# Mutating a minibinder against a bacterial peptidase

The target is a bacterial peptidase.

Target sequence: MNNEAILAATRCWVEGTVVGLNLCPFAAVPVEAGRIRYLVCPESDMDGIYRAILAEFETMLQLQDAEASLLIVPAGLEAFDDYLDLLQVVEEVIPEAGLEGKFQLASFHPDYQFDGSDESDPANYTNRSPYPMFHFIREESLAEALKHYPQPELIPQRNIELLREMGLEAVEQRLARCRKKVG

Starting binder: MEKIIEAVIPYLESVMGPKVTEELKEKIRSFKDNPKELVKFLKKLPRRVISGQYIRLLILIKQQ

Predicted complex (target, then binder):
Amino acid sequence: MNNEAILAATRCWVEGTVVGLNLCPFAAVPVEAGRIRYLVCPESDMDGIYRAILAEFETMLQLQDAEASLLIVPAGLEAFDDYLDLLQVVEEVIPEAGLEGKFQLASFHPDYQFDGSDESDPANYTNRSPYPMFHFIREESLAEALKHYPQPELIPQRNIELLREMGLEAVEQRLARCRKKVG
Amino acid sequence: MEKIIEAVIPYLESVMGPKVTEELKEKIRSFKDNPKELVKFLKKLPRRVISGQYIRLLILIKQQ
């Protein structure tokens, strides 16, 4: 596993898809300012990955110059259901650890699939990433950004509609280009 | 609360398709005066249906 290739694929996806298609309207400024922390998880077993997630919460509590963090998990969470099981555990820990109101997690996985859609639904690409990853978002930063954004409750539906209008081939090729060029 | 419910129902129709019954929509509308219960209900849905991030976004919007 080549960490440079993993980081390059992730940046390509963040810049080209997340920012480039405006899937997260709040991402462009911090991405352009270099305020996103990217970290490749060295662990591949569930306990090790869990500890890495907790360690990243701790790191983000100490750091002030990173607005968000992406913990990339290239091995160990290939099955989407295993990824979701771990995500659920971590989401239950957030209030117990006193992190509620401070951080939230966004979820991304290469095989992300909405319950009512099939594998070929382009809408699944709202959350499909080159690798499984956990996105650590500062709630204070998000709350500030929300003050200036009209109708933020409509963002997820707008993303679904955009991706369905683009079609599967176009969205699939965007993600595939990031994997092939860098790895 | 009305804006949140008006956003959530079409979203669920998009991601759940025909599984969104009139009963489910009426259930969601019944929380119009009880945002804490709406959040509890949404948290019980599978993450394949609604992301934790969307739930947290809705909570932050309500707090505004």

All structures and binding changes here are a model's predictions, not measurements.

## Step 1

Q: Binder Tyr11 packs on target Pro156 and Ile160, while binder Arg56 touches target Gln104 and forms a salt bridge with Glu139. What do p.Tyr11Glu and p.Arg56Phe do?

A: Predicted affinity is far lower, and the starting design remains the running best. The model cannot place this variant reliably, so there are no dependable contacts to explain the drop.

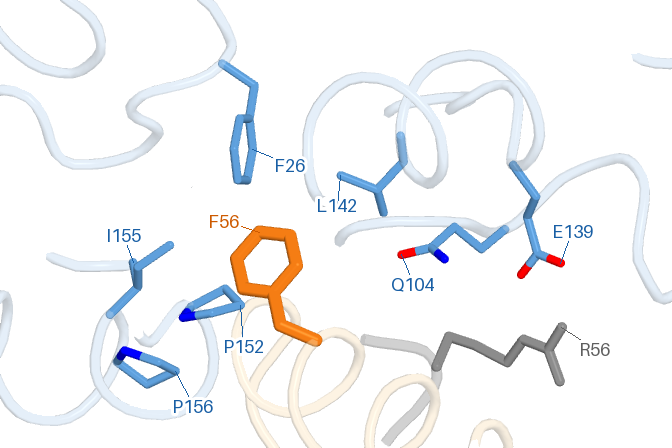
p.Arg56Phe overlaid on the earlier pose, with the old side chain gray, the new one orange and target residues, including Gln104 and Glu139, blue. Only one of the repeated predictions is pictured each time, with dashes for its possible hydrogen bonds; the text counts only contacts that most of the models share.

## Step 2

Q: What if p.Arg56Tyr alone replaces the arginine that contacts target Gln104 and Glu139?

A: It is expected to help, and becomes the running best. Tyr56 packs on target Phe26, Leu142, Leu146, Ile155 and Pro156. Burying a ring among these nonpolar residues probably outweighs the lost salt bridge, which suggests that Glu11 was the problem in step 1.

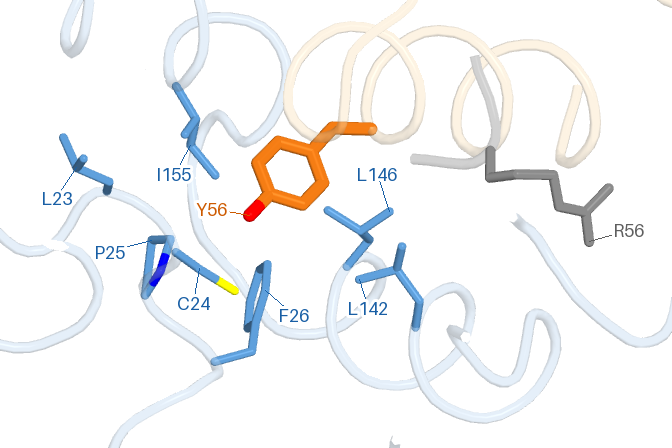
p.Arg56Tyr near target Phe26, Leu142, Leu146 and Ile155, with the old binder overlaid on the new pose.

## Step 3

Q: Binder Ala7 touches target Glu153. In a binder loop, Arg48 packs on target Phe80, Leu84, Phe114 and Asp115, pairs with Asp81 and hydrogen-bonds to Tyr112 and Gln113. How do p.Ala7Ser and p.Arg48Leu fare?

A: The variant is much less likely to bind, by the model, and is dropped. Ser7 still touches target Glu153, but Leu48 keeps only Phe114. Losing arginine's reach and charge is the likelier cause.

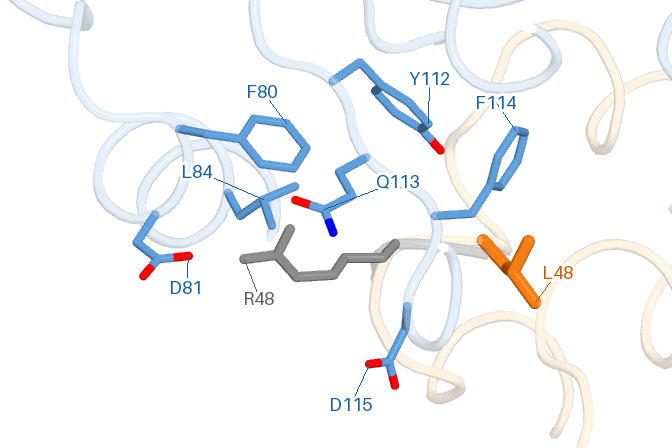
p.Arg48Leu beside target Phe80, Asp81, Leu84 and Phe114.

## Step 4

Q: Binder Arg48 holds that same network, and Ser51 only grazes target Ser107, Tyr112, Phe114 and Asn127. What follows from p.Arg48Lys with p.Ser51Arg?

A: The pair is expected to hurt and is not kept. Arg51 gains a salt bridge to target Glu91 and hydrogen bonds to Ser107. Lys48 retains some packing but loses the hydrogen bonds and the bridge to target Asp81, so positive charge alone may not replace arginine.

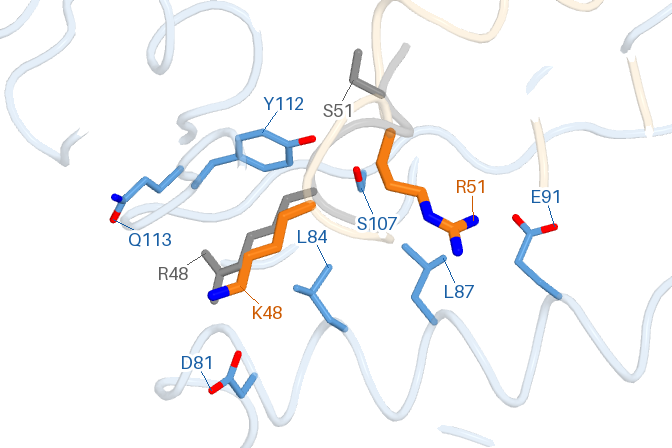
p.Arg48Lys and p.Ser51Arg with target Asp81, Glu91 and Ser107.

## Step 5

Q: Binder Ile59, in helix 4, packs on target Glu139, Leu142, Ala143 and Leu146. What does p.Ile59Lys do?

A: Predicted affinity is lower, so Ile59 stays. Lys59 merely brushes target Glu100, and binder Tyr56 loses target Leu146. A charged side chain seems poorly suited to this largely nonpolar patch.

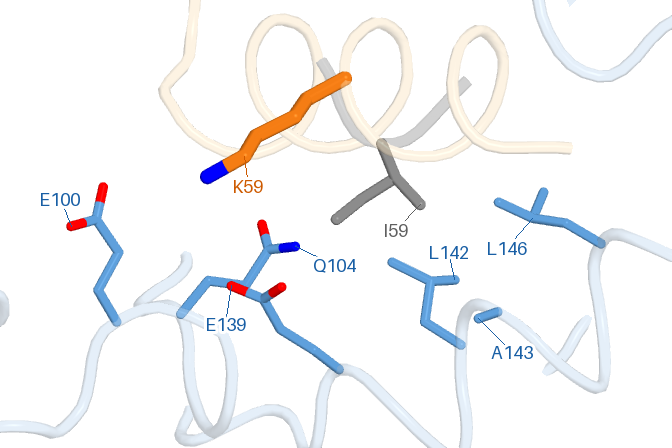
p.Ile59Lys with target Glu100, Leu142, Ala143 and Leu146.

## Step 6

Q: Binder Arg47 packs on target Leu87 and pairs with Glu91, while Gly52 scarcely meets target Ala106 and Asn127. What about p.Arg47Phe with p.Gly52Glu?

A: This variant is more likely to bind, by the model, and becomes the running best. Phe47 lies against target Leu87, Gln88 and Glu91. Glu52 packs on target Ala106, Phe108 and Ile137 and hydrogen-bonds to His135. Filling the space beside glycine plausibly helps, though either mutation could be responsible.

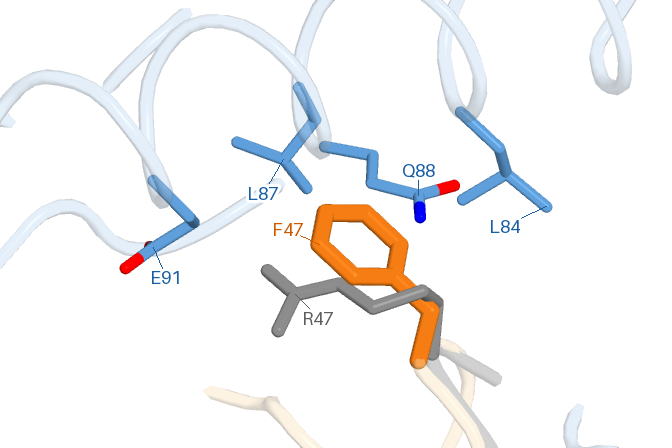
p.Arg47Phe against target Leu87, Gln88 and Glu91.

## Step 7

Q: Binder Tyr11, in helix 1, rests on target Pro156 and Ile160, and Gly17 grazes target Gly116. How do p.Tyr11Ser and p.Gly17Leu fare?

A: They are expected to hurt badly and are discarded. Ser11 hardly reaches target Pro156 and Gln157, and Leu17 adds no real contact. Serine is probably too small to cover the surface beneath the ring.

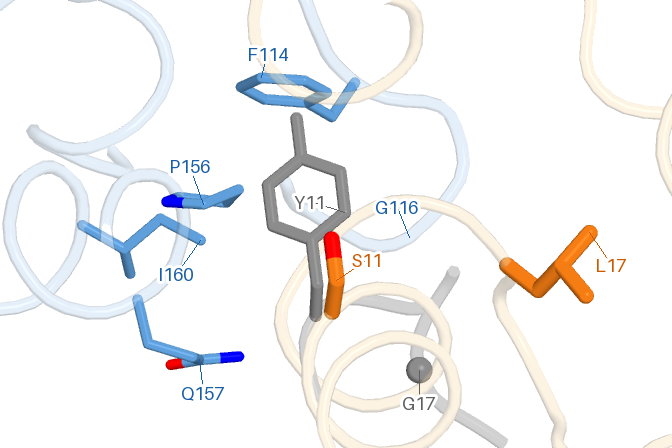
p.Tyr11Ser and p.Gly17Leu with target Gly116, Pro156 and Ile160.

## Step 8

Q: Binder Leu57 packs on target Glu153 and Pro156, and Gln63 hydrogen-bonds to the backbone of target Ala143. What do p.Leu57Lys and p.Gln63Leu bring?

A: Predicted affinity falls sharply, and neither is kept. The binder shifts, leaving Lys57 just brushing target Gln104 and Leu63 without a steady partner. Both original residues may help seat helix 4.

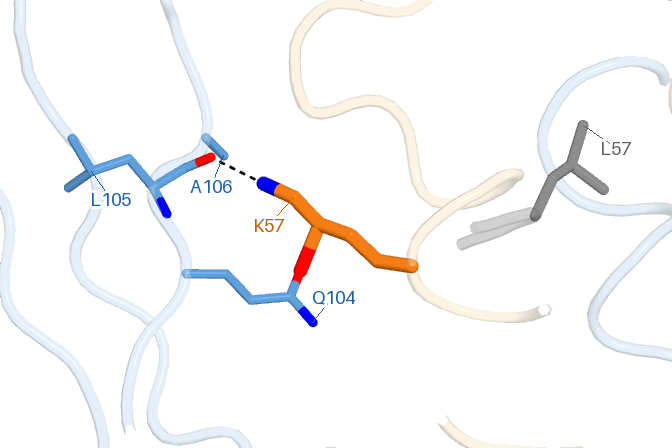
p.Leu57Lys near target Gln104, Leu105 and Ala106, with the old binder overlaid on the new pose.

## Step 9

Q: Binder Tyr11 covers target Pro156 and Ile160, while Glu52 contacts target Ala106, Phe108, His135 and Ile137. What happens with p.Tyr11Gly and p.Glu52Asn?

A: By the model, binding is far less likely, so both are dropped. Gly11 makes no lasting contact, and Asn52 trades its hydrogen bond to target His135 for bonds to Ser107 and Asn127. The new bonds apparently cannot offset the lost packing, and glycine may also destabilize helix 1.

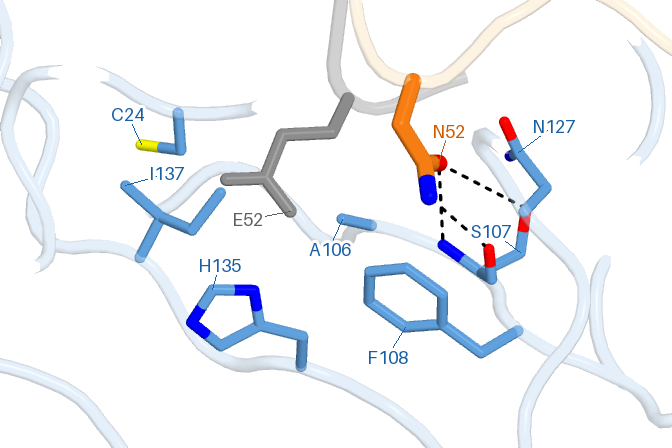
p.Glu52Asn among target Ser107, Asn127 and His135.

## Step 10

Q: Binder Tyr11 sits on target Pro156 and Ile160, and Phe47 on target Leu87, Gln88 and Glu91. What do p.Tyr11Phe and p.Phe47Tyr do?

A: Predicted affinity is about the same, and the running best stands. Phe11 keeps both contacts, while Tyr47 keeps target Gln88 and Glu91. The ring at position 11 seems to matter more than its hydroxyl.

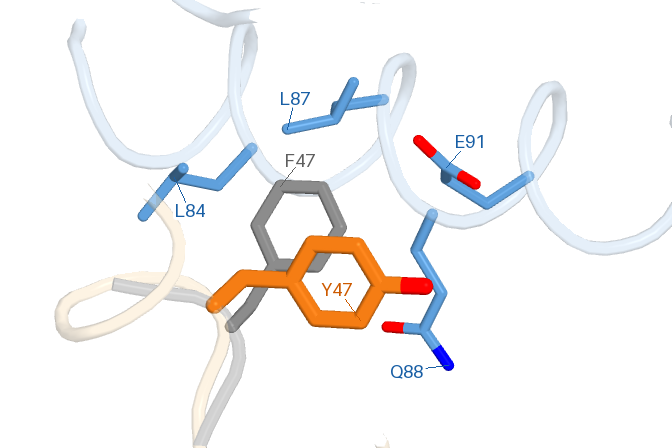
p.Phe47Tyr beside target Leu87, Gln88 and Glu91.

## Step 11

Q: Binder Ala7 and Leu57 both touch target Glu153, and Leu57 also meets Pro156. How do p.Ala7Ile and p.Leu57Val fare?

A: They are expected to hurt greatly and are set aside. Val57 keeps its partners and Ile7 adds target Leu154, though binder Ser14 loses target Ile160. These contacts explain little, but β-branched side chains may fit the helices less well.

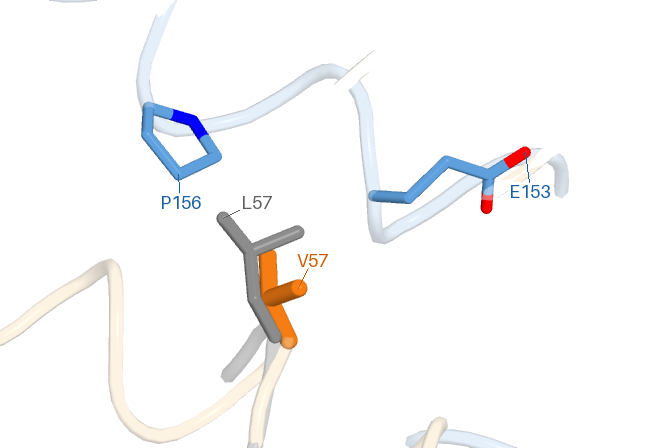
p.Leu57Val beside target Glu153 and Pro156.

## Step 12

Q: Neither binder Leu24, in helix 2, nor Tyr54, in helix 4, steadily touches the target. What comes of p.Leu24Tyr with p.Tyr54Phe?

A: Predicted affinity is higher, and this becomes the running best. Neither new residue makes a steady target contact, although hydrogen bonds rearrange around binder positions 47 to 50. Any benefit is probably indirect, perhaps through the binder's own packing.

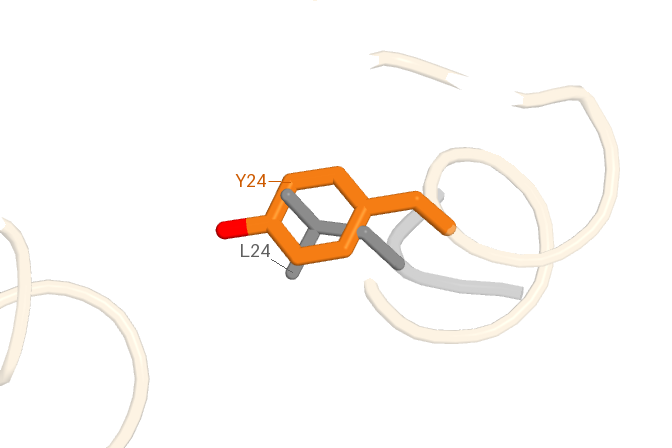
p.Leu24Tyr, with no target residue close enough to draw.

## Step 13

Q: Binder Ile4 grazes target Glu153, and Glu52 hydrogen-bonds to target His135 amid Ala106, Phe108 and Ile137. What do p.Ile4Val and p.Glu52Lys do?

A: The variant is less likely to bind, by the model, and is not kept. Val4 remains peripheral. Lys52 keeps the packing and adds target Cys24, but loses the hydrogen bond to His135, which may be the cost.

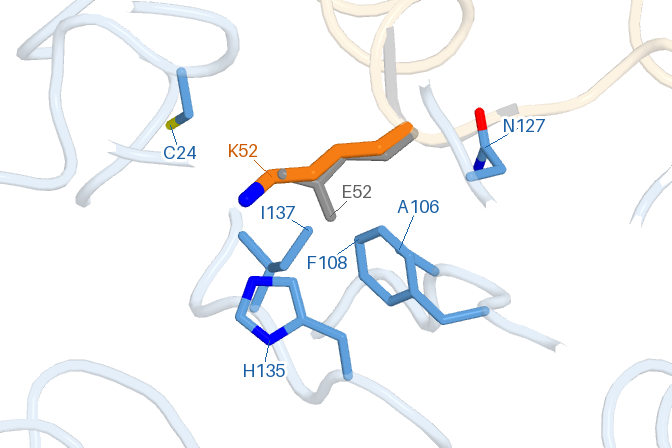
p.Glu52Lys among target Cys24, Phe108, His135 and Ile137.

## Step 14

Q: Binder Tyr11 packs on target Pro156 and Ile160, and Ser51 on target Phe114. What about p.Tyr11Leu with p.Ser51Phe?

A: Predicted affinity is much lower, and both are dropped. Phe51 adds target Tyr112 and Asn127, but Leu11 holds only Pro156. Nonpolar character alone may not suffice at position 11, or Phe51 may crowd the site.

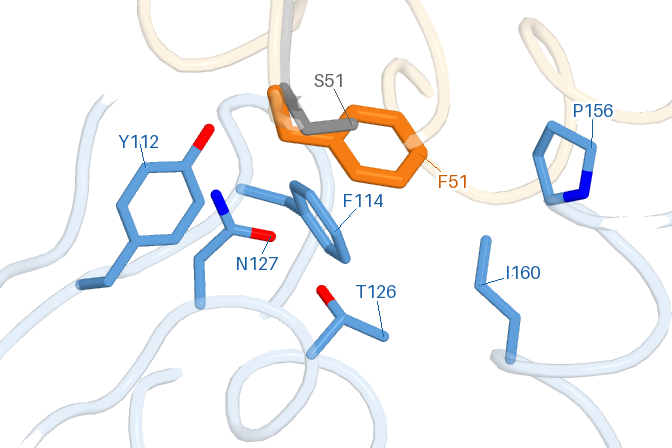
p.Ser51Phe near target Tyr112, Phe114 and Asn127.

## Step 15

Q: Binder Val15 packs on target Phe114 and forms backbone hydrogen bonds with Asp115 and Gly116, while Lys19 pairs with target Asp115. How do p.Val15Met and p.Lys19Tyr fare?

A: They are expected to hurt severely, so the running best is unchanged. Met15 keeps target Phe114 and Gly116, but Tyr19 has no steady partner, and binder Phe47 loses its packing. Giving up both links to target Asp115 may loosen this side of the interface.

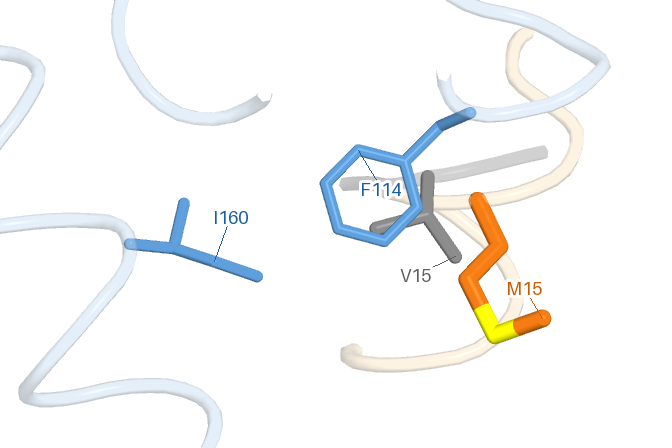
p.Val15Met with target Phe114 and Ile160.

## Step 16

Q: Binder Tyr11 contacts target Pro156 and Ile160. Binder Phe47 packs on target Leu87, Gln88 and Glu91, and its backbone bonds to Tyr112. What do p.Tyr11Asp and p.Phe47Met do?

A: The model rates binding as far less likely, and neither is kept. Met47 preserves the packing but not the hydrogen bond, while Asp11 touches only target Pro156. A short, charged residue in place of the ring is the likelier cause.

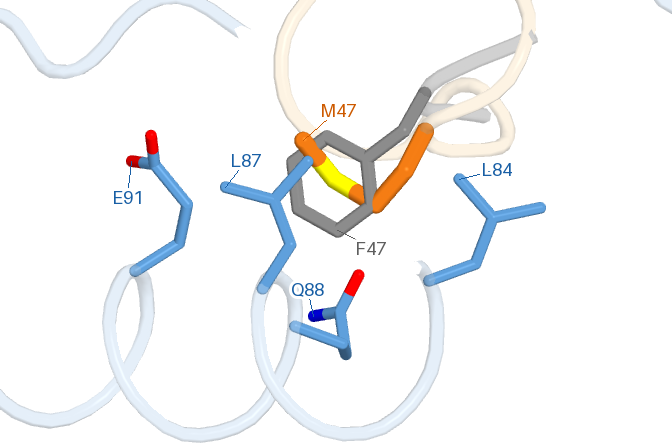
p.Phe47Met against target Leu87, Gln88 and Glu91.

## The final design

The best design comes from step 12 and carries p.Leu24Tyr, p.Arg47Phe, p.Gly52Glu, p.Tyr54Phe and p.Arg56Tyr. Its predicted affinity is far higher than the starting binder's, and the model is confident in its interface.

Final binder: MEKIIEAVIPYLESVMGPKVTEEYKEKIRSFKDNPKELVKFLKKLPFRVISEQFIYLLILIKQQ

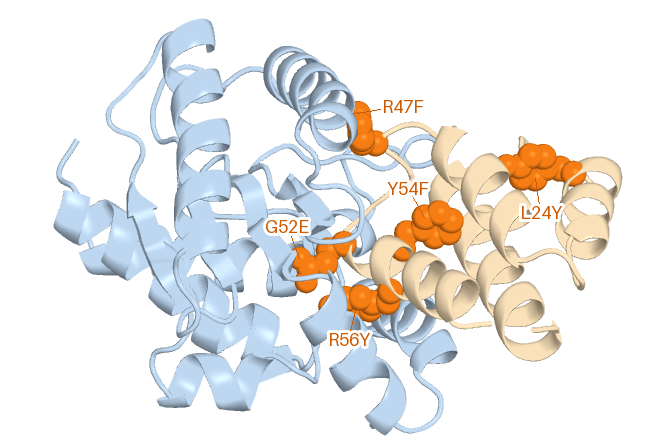
The final complex, with the target pale blue, the binder pale orange and the changed side chains as orange spheres.

## What this target wants

The predictions favor nonpolar packing from helix 4: Tyr56 against target Phe26, Leu142, Leu146 and Ile155, with Ile59 rather than lysine nearby. Single mutations support these two choices, while the rest are inferred from pairs.

In helix 1, they favor tyrosine or phenylalanine at position 11, over target Pro156 and Ile160. In the loop, they favor a ring at 47 beside target Gln88 and Glu91, and Arg48 reaching target Asp81. Glu52 appears to suit target His135, and Val15 and Lys19 appear worth keeping beside target Asp115.

The predictions argue against losing the ring at 11, replacing Arg48 or Leu57, and placing lysine at 52 or 59. New contacts do not guarantee higher predicted affinity, especially when established ones are lost.